# Minibinder mutations against a Salmonella tail fiber assembly protein

The target was a tail fiber assembly protein from Salmonella enterica, or possibly one domain of it.

Target sequence: MRHVKNFTKTTELTLVQQKLSENCSIQFIHDESGVDWYVLQKLFQPDTLKIQYDKTGLIIAADKDATKLFPPNCSVVEFADTDIPDGFQPGNFTYSNGVIAPVQIDYV

Starting binder sequence: SRAALRVLIEEIYYALKHETRNMMRKVRSEADLRQLEQIEADLDRILEEVDADPDMTEEELEEKIDQLFDLQEQLKGVIKRNQ

In silico complex, binder last:
Amino acid sequence: MRHVKNFTKTTELTLVQQKLSENCSIQFIHDESGVDWYVLQKLFQPDTLKIQYDKTGLIIAADKDATKLFPPNCSVVEFADTDIPDGFQPGNFTYSNGVIAPVQIDYV
Amino acid sequence: SRAALRVLIEEIYYALKHETRNMMRKVRSEADLRQLEQIEADLDRILEEVDADPDMTEEELEEKIDQLFDLQEQLKGVIKRNQ
């Protein structure tokens, strides 16, 4: 299961990336290994759910089609359908150490 | 190298496809929507041709890159009309 972490905005664009962003809103981001998101999209399995989570662990987007995601300041990890908890939806679940769990609301 | 050109083609393809899909949600005319659908189909066709022939020469791969940038010019035209 592929897990690509800690995307940040690419500010030192290649010549091709510069041409792609001219007069367009196209932006580029790279993971912590420096690999561009548009290169990484092919590496996911087609039938898994791709989970986008932010730095707090909150899952903010999910899709089986990785090309529908754009994850600045996030990480992306894929899960088999059998590992997705019942009632899962973005916004109400967190990711930590391989586990998807509901957001905890504490009464203090 | 041919491997580097294939990686570059994929980067260009996925970036253009993402922006094309974003524009499909924004355009207000049927003609612009049809043009975006045609751009997406042509993007997909180019990647399919590249993936189907592992023996493409560097010259052939560079021709595919030129075709992708021709599609970008069409996409820029749609973006400009809808600003």

All structures and binding effects here were predicted, not measured, and may be mistaken.

## Trial 1: Glu11Met

With Glu11Met, the binder was predicted to grip the target better. On binder helix 1, Glu11 had hydrogen bonded to target Gln17 but sat near the negative charge of target Asp36. Methionine lay against both and kept the contact with target Val39. Relief from charge repulsion probably outweighed the lost hydrogen bond. This variant became the parent sequence.

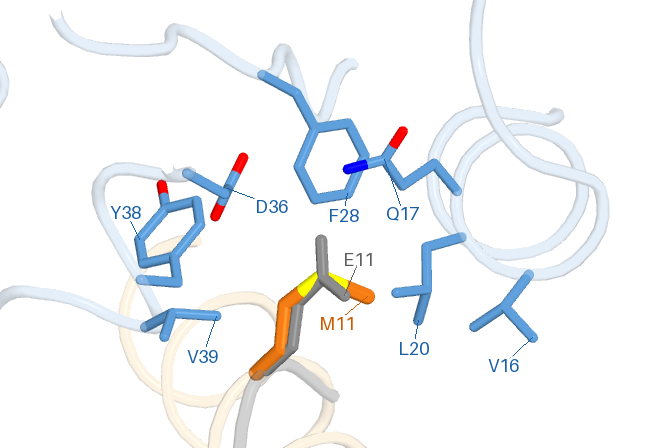
Glu11Met, with the old side chain in gray, the new one in orange and target residues, including Gln17, Asp36 and Val39, in blue. Only one of the repeated predictions is pictured each time, with dashes for its possible hydrogen bonds; the text counts only contacts that most of the models share.

## Trial 2: Val7Ile

Were the binder to take on Val7Ile, the expected result would be little change in binding. Either side chain at this helix 1 position touched only target Val39, so the extra carbon apparently found nothing useful to cover. The parent sequence kept Val7.

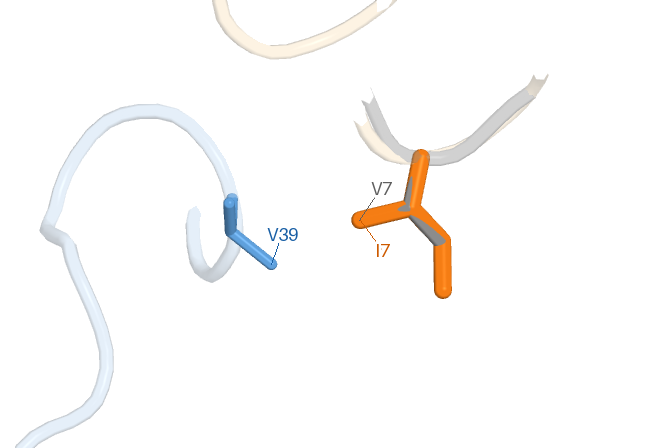
Val7Ile beside target Val39.

## Trial 3: Ile12Glu and Arg21Glu

Once Ile12Glu and Arg21Glu were in helix 1, predicted affinity was far lower. Binder Ile12 had rested on target Val16 and Leu20, while binder Arg21 had formed a salt bridge with target Asp65 and a hydrogen bond to target Thr67. The variant could not be placed reliably on the target. A charge on the hydrophobic patch, repulsion from Asp65 or both may have been responsible.

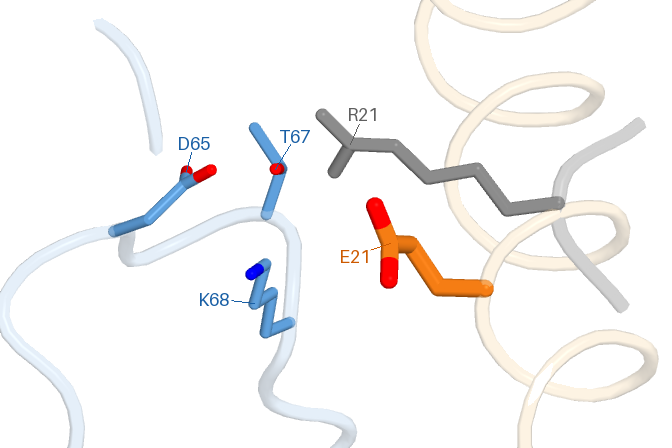
Arg21Glu with target Asp65, Thr67 and Lys68.

## Trial 4: Gln72Arg

With Gln72Arg, the modelled grip on the target was far worse. On binder helix 3, Gln72 had hydrogen bonded to the backbone of target Lys19 and Leu20. Arginine kept those bonds and also reached the backbone of target Glu22, but binder Met11 lost touch with target Asp36, and binder Lys76 with target Cys24. Fitting the longer, charged side chain may have disturbed the wider interface, though the contacts hardly explained so large a drop.

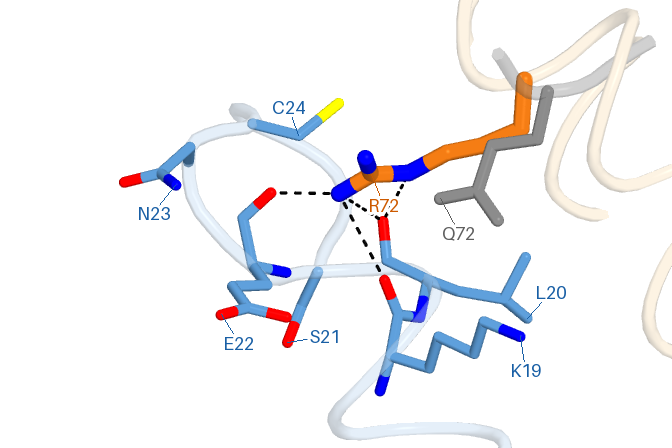
Gln72Arg along the target stretch from Lys19 to Cys24.

## Trial 5: Phe69Glu and Gln72Tyr

When the binder took on Phe69Glu and Gln72Tyr in helix 3, the computed result was a loss of binding. Binder Phe69 had covered target Lys19 and Leu20, whereas glutamate offered only a salt bridge to Lys19. Binder Tyr72 kept the backbone hydrogen bonds and extended to target Glu22 and Cys24, but binder Leu16 and Lys76 parted from target Leu20 and Cys24, respectively. Poorer hydrophobic cover of Leu20 was a plausible cause, although the mutations' effects could not be separated.

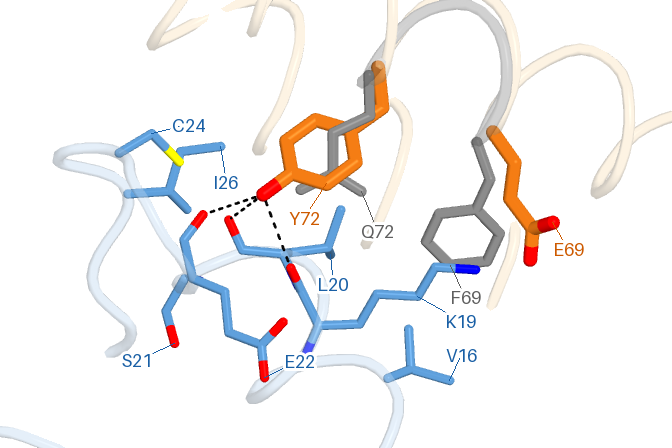
Phe69Glu and Gln72Tyr near target Lys19, Leu20, Glu22 and Cys24.

## Trial 6: Ala15Gly and Leu16Phe

Once Ala15Gly and Leu16Phe were in the sequence, computed affinity fell sharply. On binder helix 1, Ala15 had nestled against target Phe28 and Tyr38, and Leu16 against target Leu20. No dependable bound arrangement emerged for the variant. Glycine removed a methyl group and may have loosened the helix, while phenylalanine may have crowded the interface.

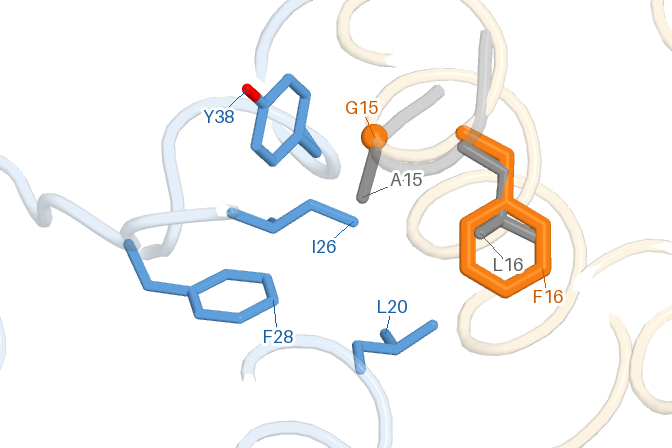
Ala15Gly and Leu16Phe, overlaid on the parent's pose, with target Leu20, Ile26, Phe28 and Tyr38.

## Trial 7: Glu10Trp and Met11Leu

With Glu10Trp and Met11Leu in helix 1, the binder was predicted to hold the target far better. Binder Glu10 had formed a salt bridge with target Lys42; tryptophan instead spread across target Val39, Lys42 and Leu43. Binder Leu11 kept methionine's contacts with target Asp36 and Val39 and exchanged target Gln17 for Phe28.

Both mutations probably buried more nonpolar surface around target Val39, but neither was tried alone, so the gain belonged to the pair. Both were carried forward in the new parent sequence.

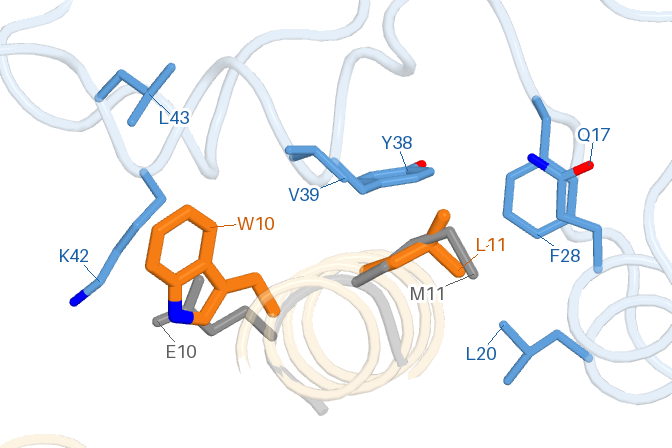
Glu10Trp and Met11Leu among target Phe28, Val39, Lys42 and Leu43.

## Trial 8: Leu16Pro and Asp51Thr

Were the binder to adopt Leu16Pro and Asp51Thr, a large loss of binding would be expected. In the parent, binder Leu16 met target Leu20, and Asp51 on binder helix 2 formed a salt bridge with target Lys42. The variant's position on the target was too uncertain to assign contacts. Proline, which cannot donate a backbone hydrogen bond, may have disrupted helix 1, and threonine lacked the charge for the salt bridge.

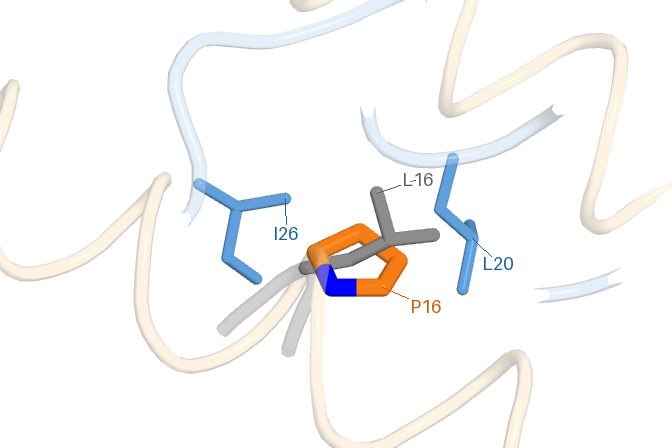
Leu16Pro with target Leu20 and Ile26.

## Trial 9: Phe69Val

Once Phe69Val was in helix 3, modelled affinity was much lower. The ring of binder Phe69 had lain over target Lys19 and Leu20, but valine made no consistent contact with the target. Binder Lys76 also came away from target Asn23. Hydrophobic character alone seemed insufficient here without the reach of the larger side chain.

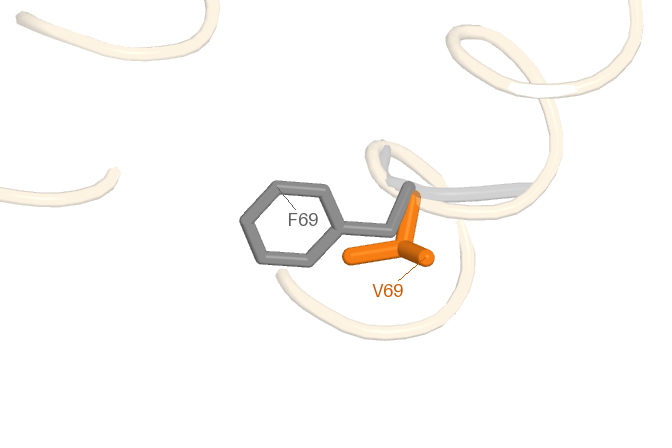
Phe69Val, with the parent overlaid on the new pose and no target residue near enough to show.

## Trial 10: Glu19Leu

With Glu19Leu, the binder's predicted grip was about the same. Glu19 on binder helix 1 had leaned on Ile26 in a target loop, and leucine touched both that residue and target Cys24. The charge appeared dispensable, yet the added nonpolar contact brought no clear benefit. The parent sequence kept Glu19.

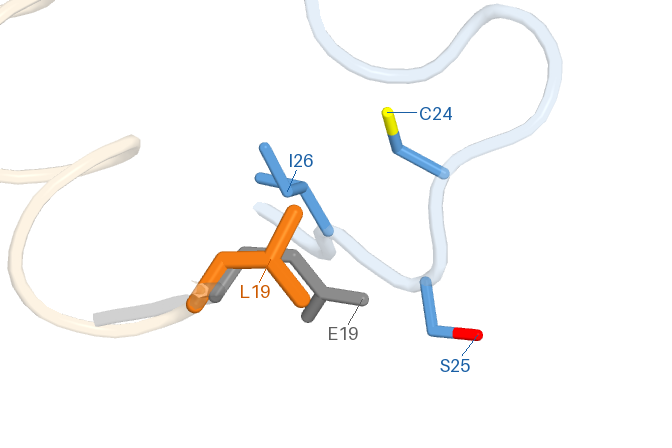
Glu19Leu facing target Cys24, Ser25 and Ile26.

## Trial 11: Lys17Arg

When the binder took on Lys17Arg, the predicted result was weaker binding. Lys17 on binder helix 1 had rested against target Thr67. Arginine hydrogen bonded to that threonine, while binder Arg21 lost both its own bond to it and its salt bridge with target Asp65. The arginines, a helical turn apart, may have competed for the same site.

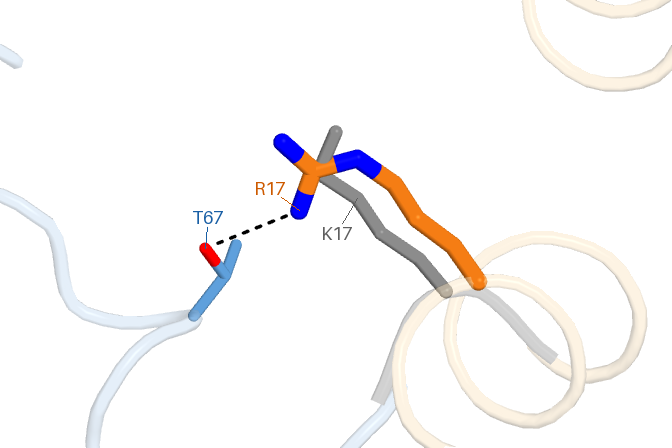
Lys17Arg next to target Thr67.

## Trial 12: Trp10Glu and Ala15Val

Once Trp10Glu and Ala15Val were in helix 1, affinity was computed to be far lower. Binder Glu10 regained its salt bridge with target Lys42 but gave up tryptophan's contacts with target Val39 and Leu43. Binder Val15 added target Leu20 to alanine's partners, Ile26, Phe28 and Tyr38. Meanwhile, binder Val7 and Leu11 both left target Val39, and Leu11 also left target Asp36. Removing the large ring, wedging valine into a tight space or both may have lifted this stretch of helix.

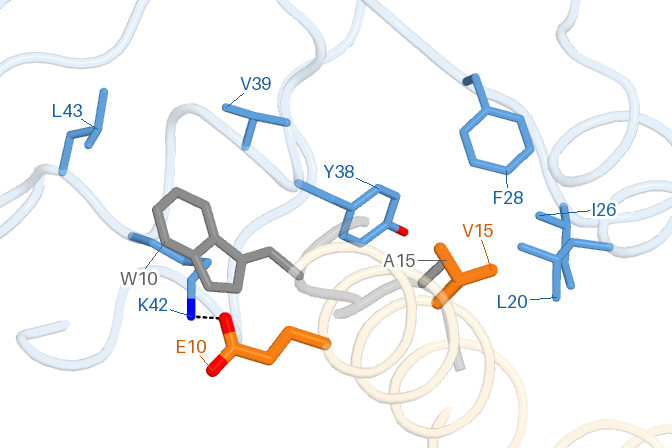
Trp10Glu and Ala15Val with target Leu20, Phe28, Tyr38, Val39, Lys42 and Leu43.

## Trial 13: Glu19Tyr and Arg21Gln

With Glu19Tyr and Arg21Gln in helix 1, the binder was modelled as gripping less well. Binder Tyr19 kept the contact with target Ile26 and hydrogen bonded to the backbone of target Cys24. Binder Gln21 only grazed target Thr67 and Lys68, without arginine's bonds to target Asp65 and Thr67. Since position 19 had tolerated leucine, losing arginine seemed the likelier cause, but this was not isolated.

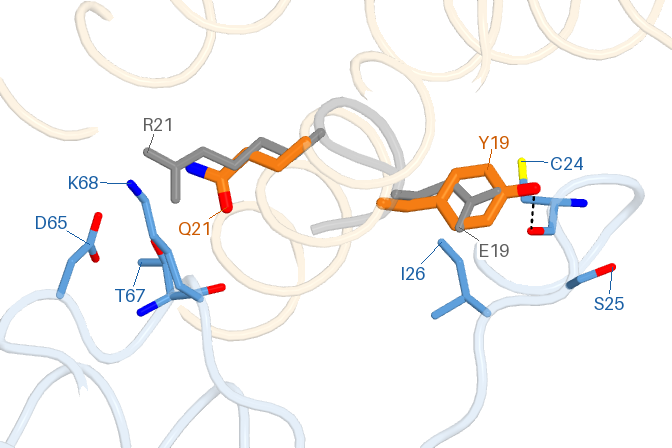
Glu19Tyr and Arg21Gln with target Cys24, Ile26, Asp65, Thr67 and Lys68.

## Trial 14: Leu11Gln and Leu16Phe

Were helix 1 to take on Leu11Gln and Leu16Phe, the predicted result would be a steep loss of binding. Binder Gln11 hydrogen bonded to target Gln17 but lacked leucine's contact with target Phe28. Binder Phe16 stayed on target Leu20 and reached target Ile26, while binder Gln72 no longer nestled against Leu20. Polarity at position 11 and crowding at position 16 were both plausible costs.

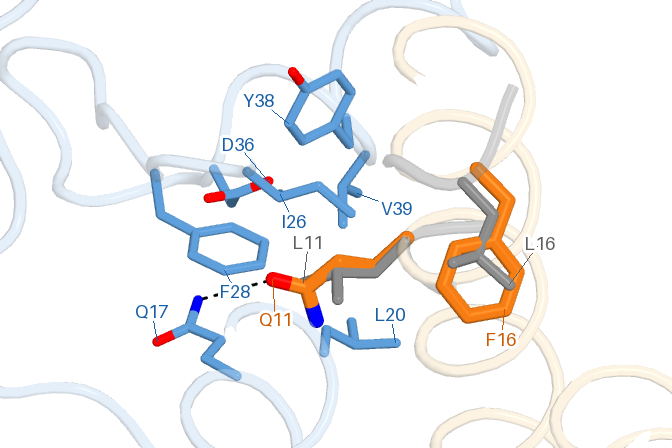
Leu11Gln and Leu16Phe near target Gln17, Leu20, Ile26 and Phe28.

## Trial 15: Tyr14Asn

Once Tyr14Asn was in the sequence, expected affinity was lower. Tyr14 on binder helix 1 had spanned target Tyr38, Gln41, Lys42 and Thr67. Asparagine touched only Tyr38 and Gln41, with a hydrogen bond to the Tyr38 backbone. Binder Trp10 also lost target Leu43, and binder Asp51 lost its salt bridge with target Lys42. The new bond apparently could not replace the ring's broad coverage.

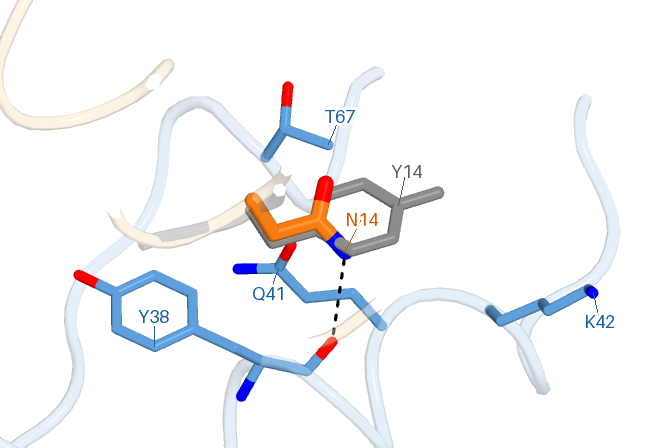
Tyr14Asn among target Tyr38, Gln41, Lys42 and Thr67.

## Trial 16: Leu8Lys and Tyr14Asn

With Leu8Lys and Tyr14Asn in helix 1, the computed hold on the target was weaker. Binder Lys8 touched target Val16, as leucine had. Binder Asn14 hydrogen bonded to target Gln41 and the backbone of target Tyr38, but again fell short of target Lys42 and Thr67. Tyr14Asn alone had produced a comparable setback, so it could account for this one, leaving no clear effect of Leu8Lys.

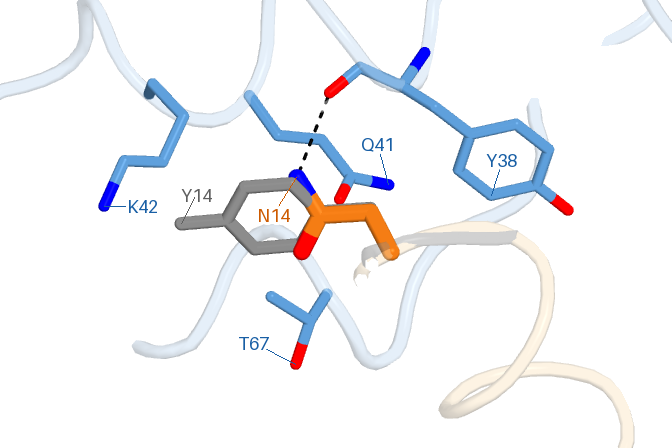
Tyr14Asn in the double mutant, with target Tyr38, Gln41, Lys42 and Thr67.

## Trial 17: Lys17Glu

When the binder took on Lys17Glu in helix 1, the modelled result was a loss of binding. Lysine had lain against target Thr67, which glutamate merely brushed, and a new contact between binder Glu19 and target Ser25 did not compensate. The shorter side chain, or a negative charge in the vicinity of target Asp65, may have been the cost. The parent sequence was retained.

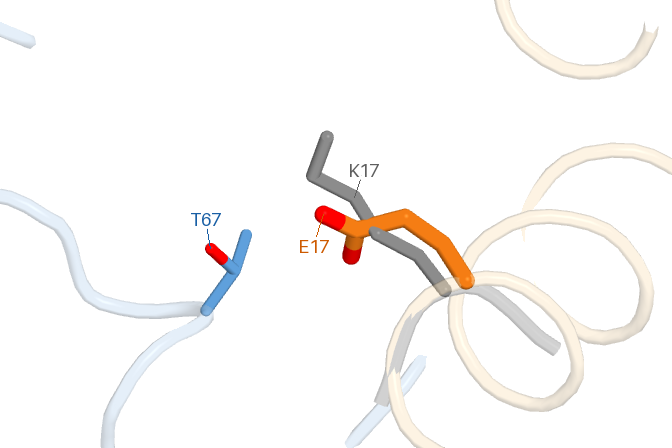
Lys17Glu beside target Thr67.

## The final design

The best design came from trial 7. It differed from the start by Glu10Trp and Glu11Leu, the latter reached through methionine. It was predicted to bind far better than the starting binder, with a confidently modelled interface.

Final binder sequence: SRAALRVLIWLIYYALKHETRNMMRKVRSEADLRQLEQIEADLDRILEEVDADPDMTEEELEEKIDQLFDLQEQLKGVIKRNQ

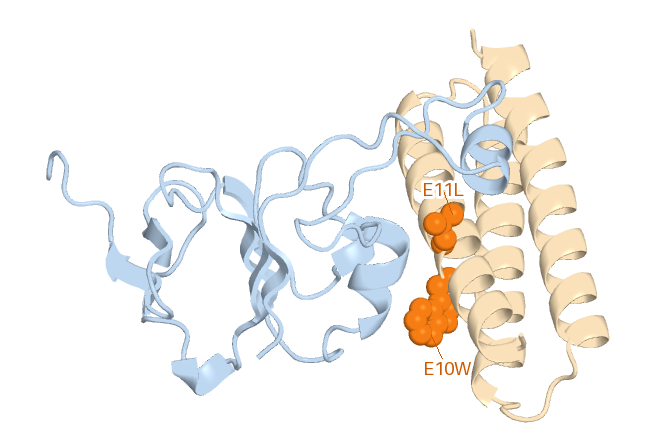
The final complex, with the target in pale blue, the binder in pale orange and the side chains from Glu10Trp and Glu11Leu as orange spheres.

## What this target wanted from a binder

The predictions favored a largely hydrophobic face on binder helix 1. Aromatic Trp10 and nonpolar Leu11 together covered the target's Phe28, Val39 and Leu43 region, and the ring of binder Tyr14 stretched from target Tyr38 to Thr67. On binder helix 3, they favored large, aromatic Phe69 over target Lys19 and Leu20, with neutral Gln72 bonding to the backbone there. Beside target Thr67, binder Lys17 did better than arginine or glutamate.

Paired mutations gave less direct support for keeping the binder's aliphatic Ile12 and Leu16 on target Leu20, its small Ala15 against target Phe28 and Tyr38, and its positive Arg21 at target Asp65. Binder positions 7 and 19 each tolerated a nonpolar replacement without benefit.

The predictions argued against placing an acid near target Asp36, shrinking the binder's aromatic residues at 14 and 69, and putting arginine at 17 or 72. More tentatively, they disfavored glycine, proline or added bulk around binder positions 15 and 16. New hydrogen bonds and salt bridges were poor trades when established contacts were lost along the way.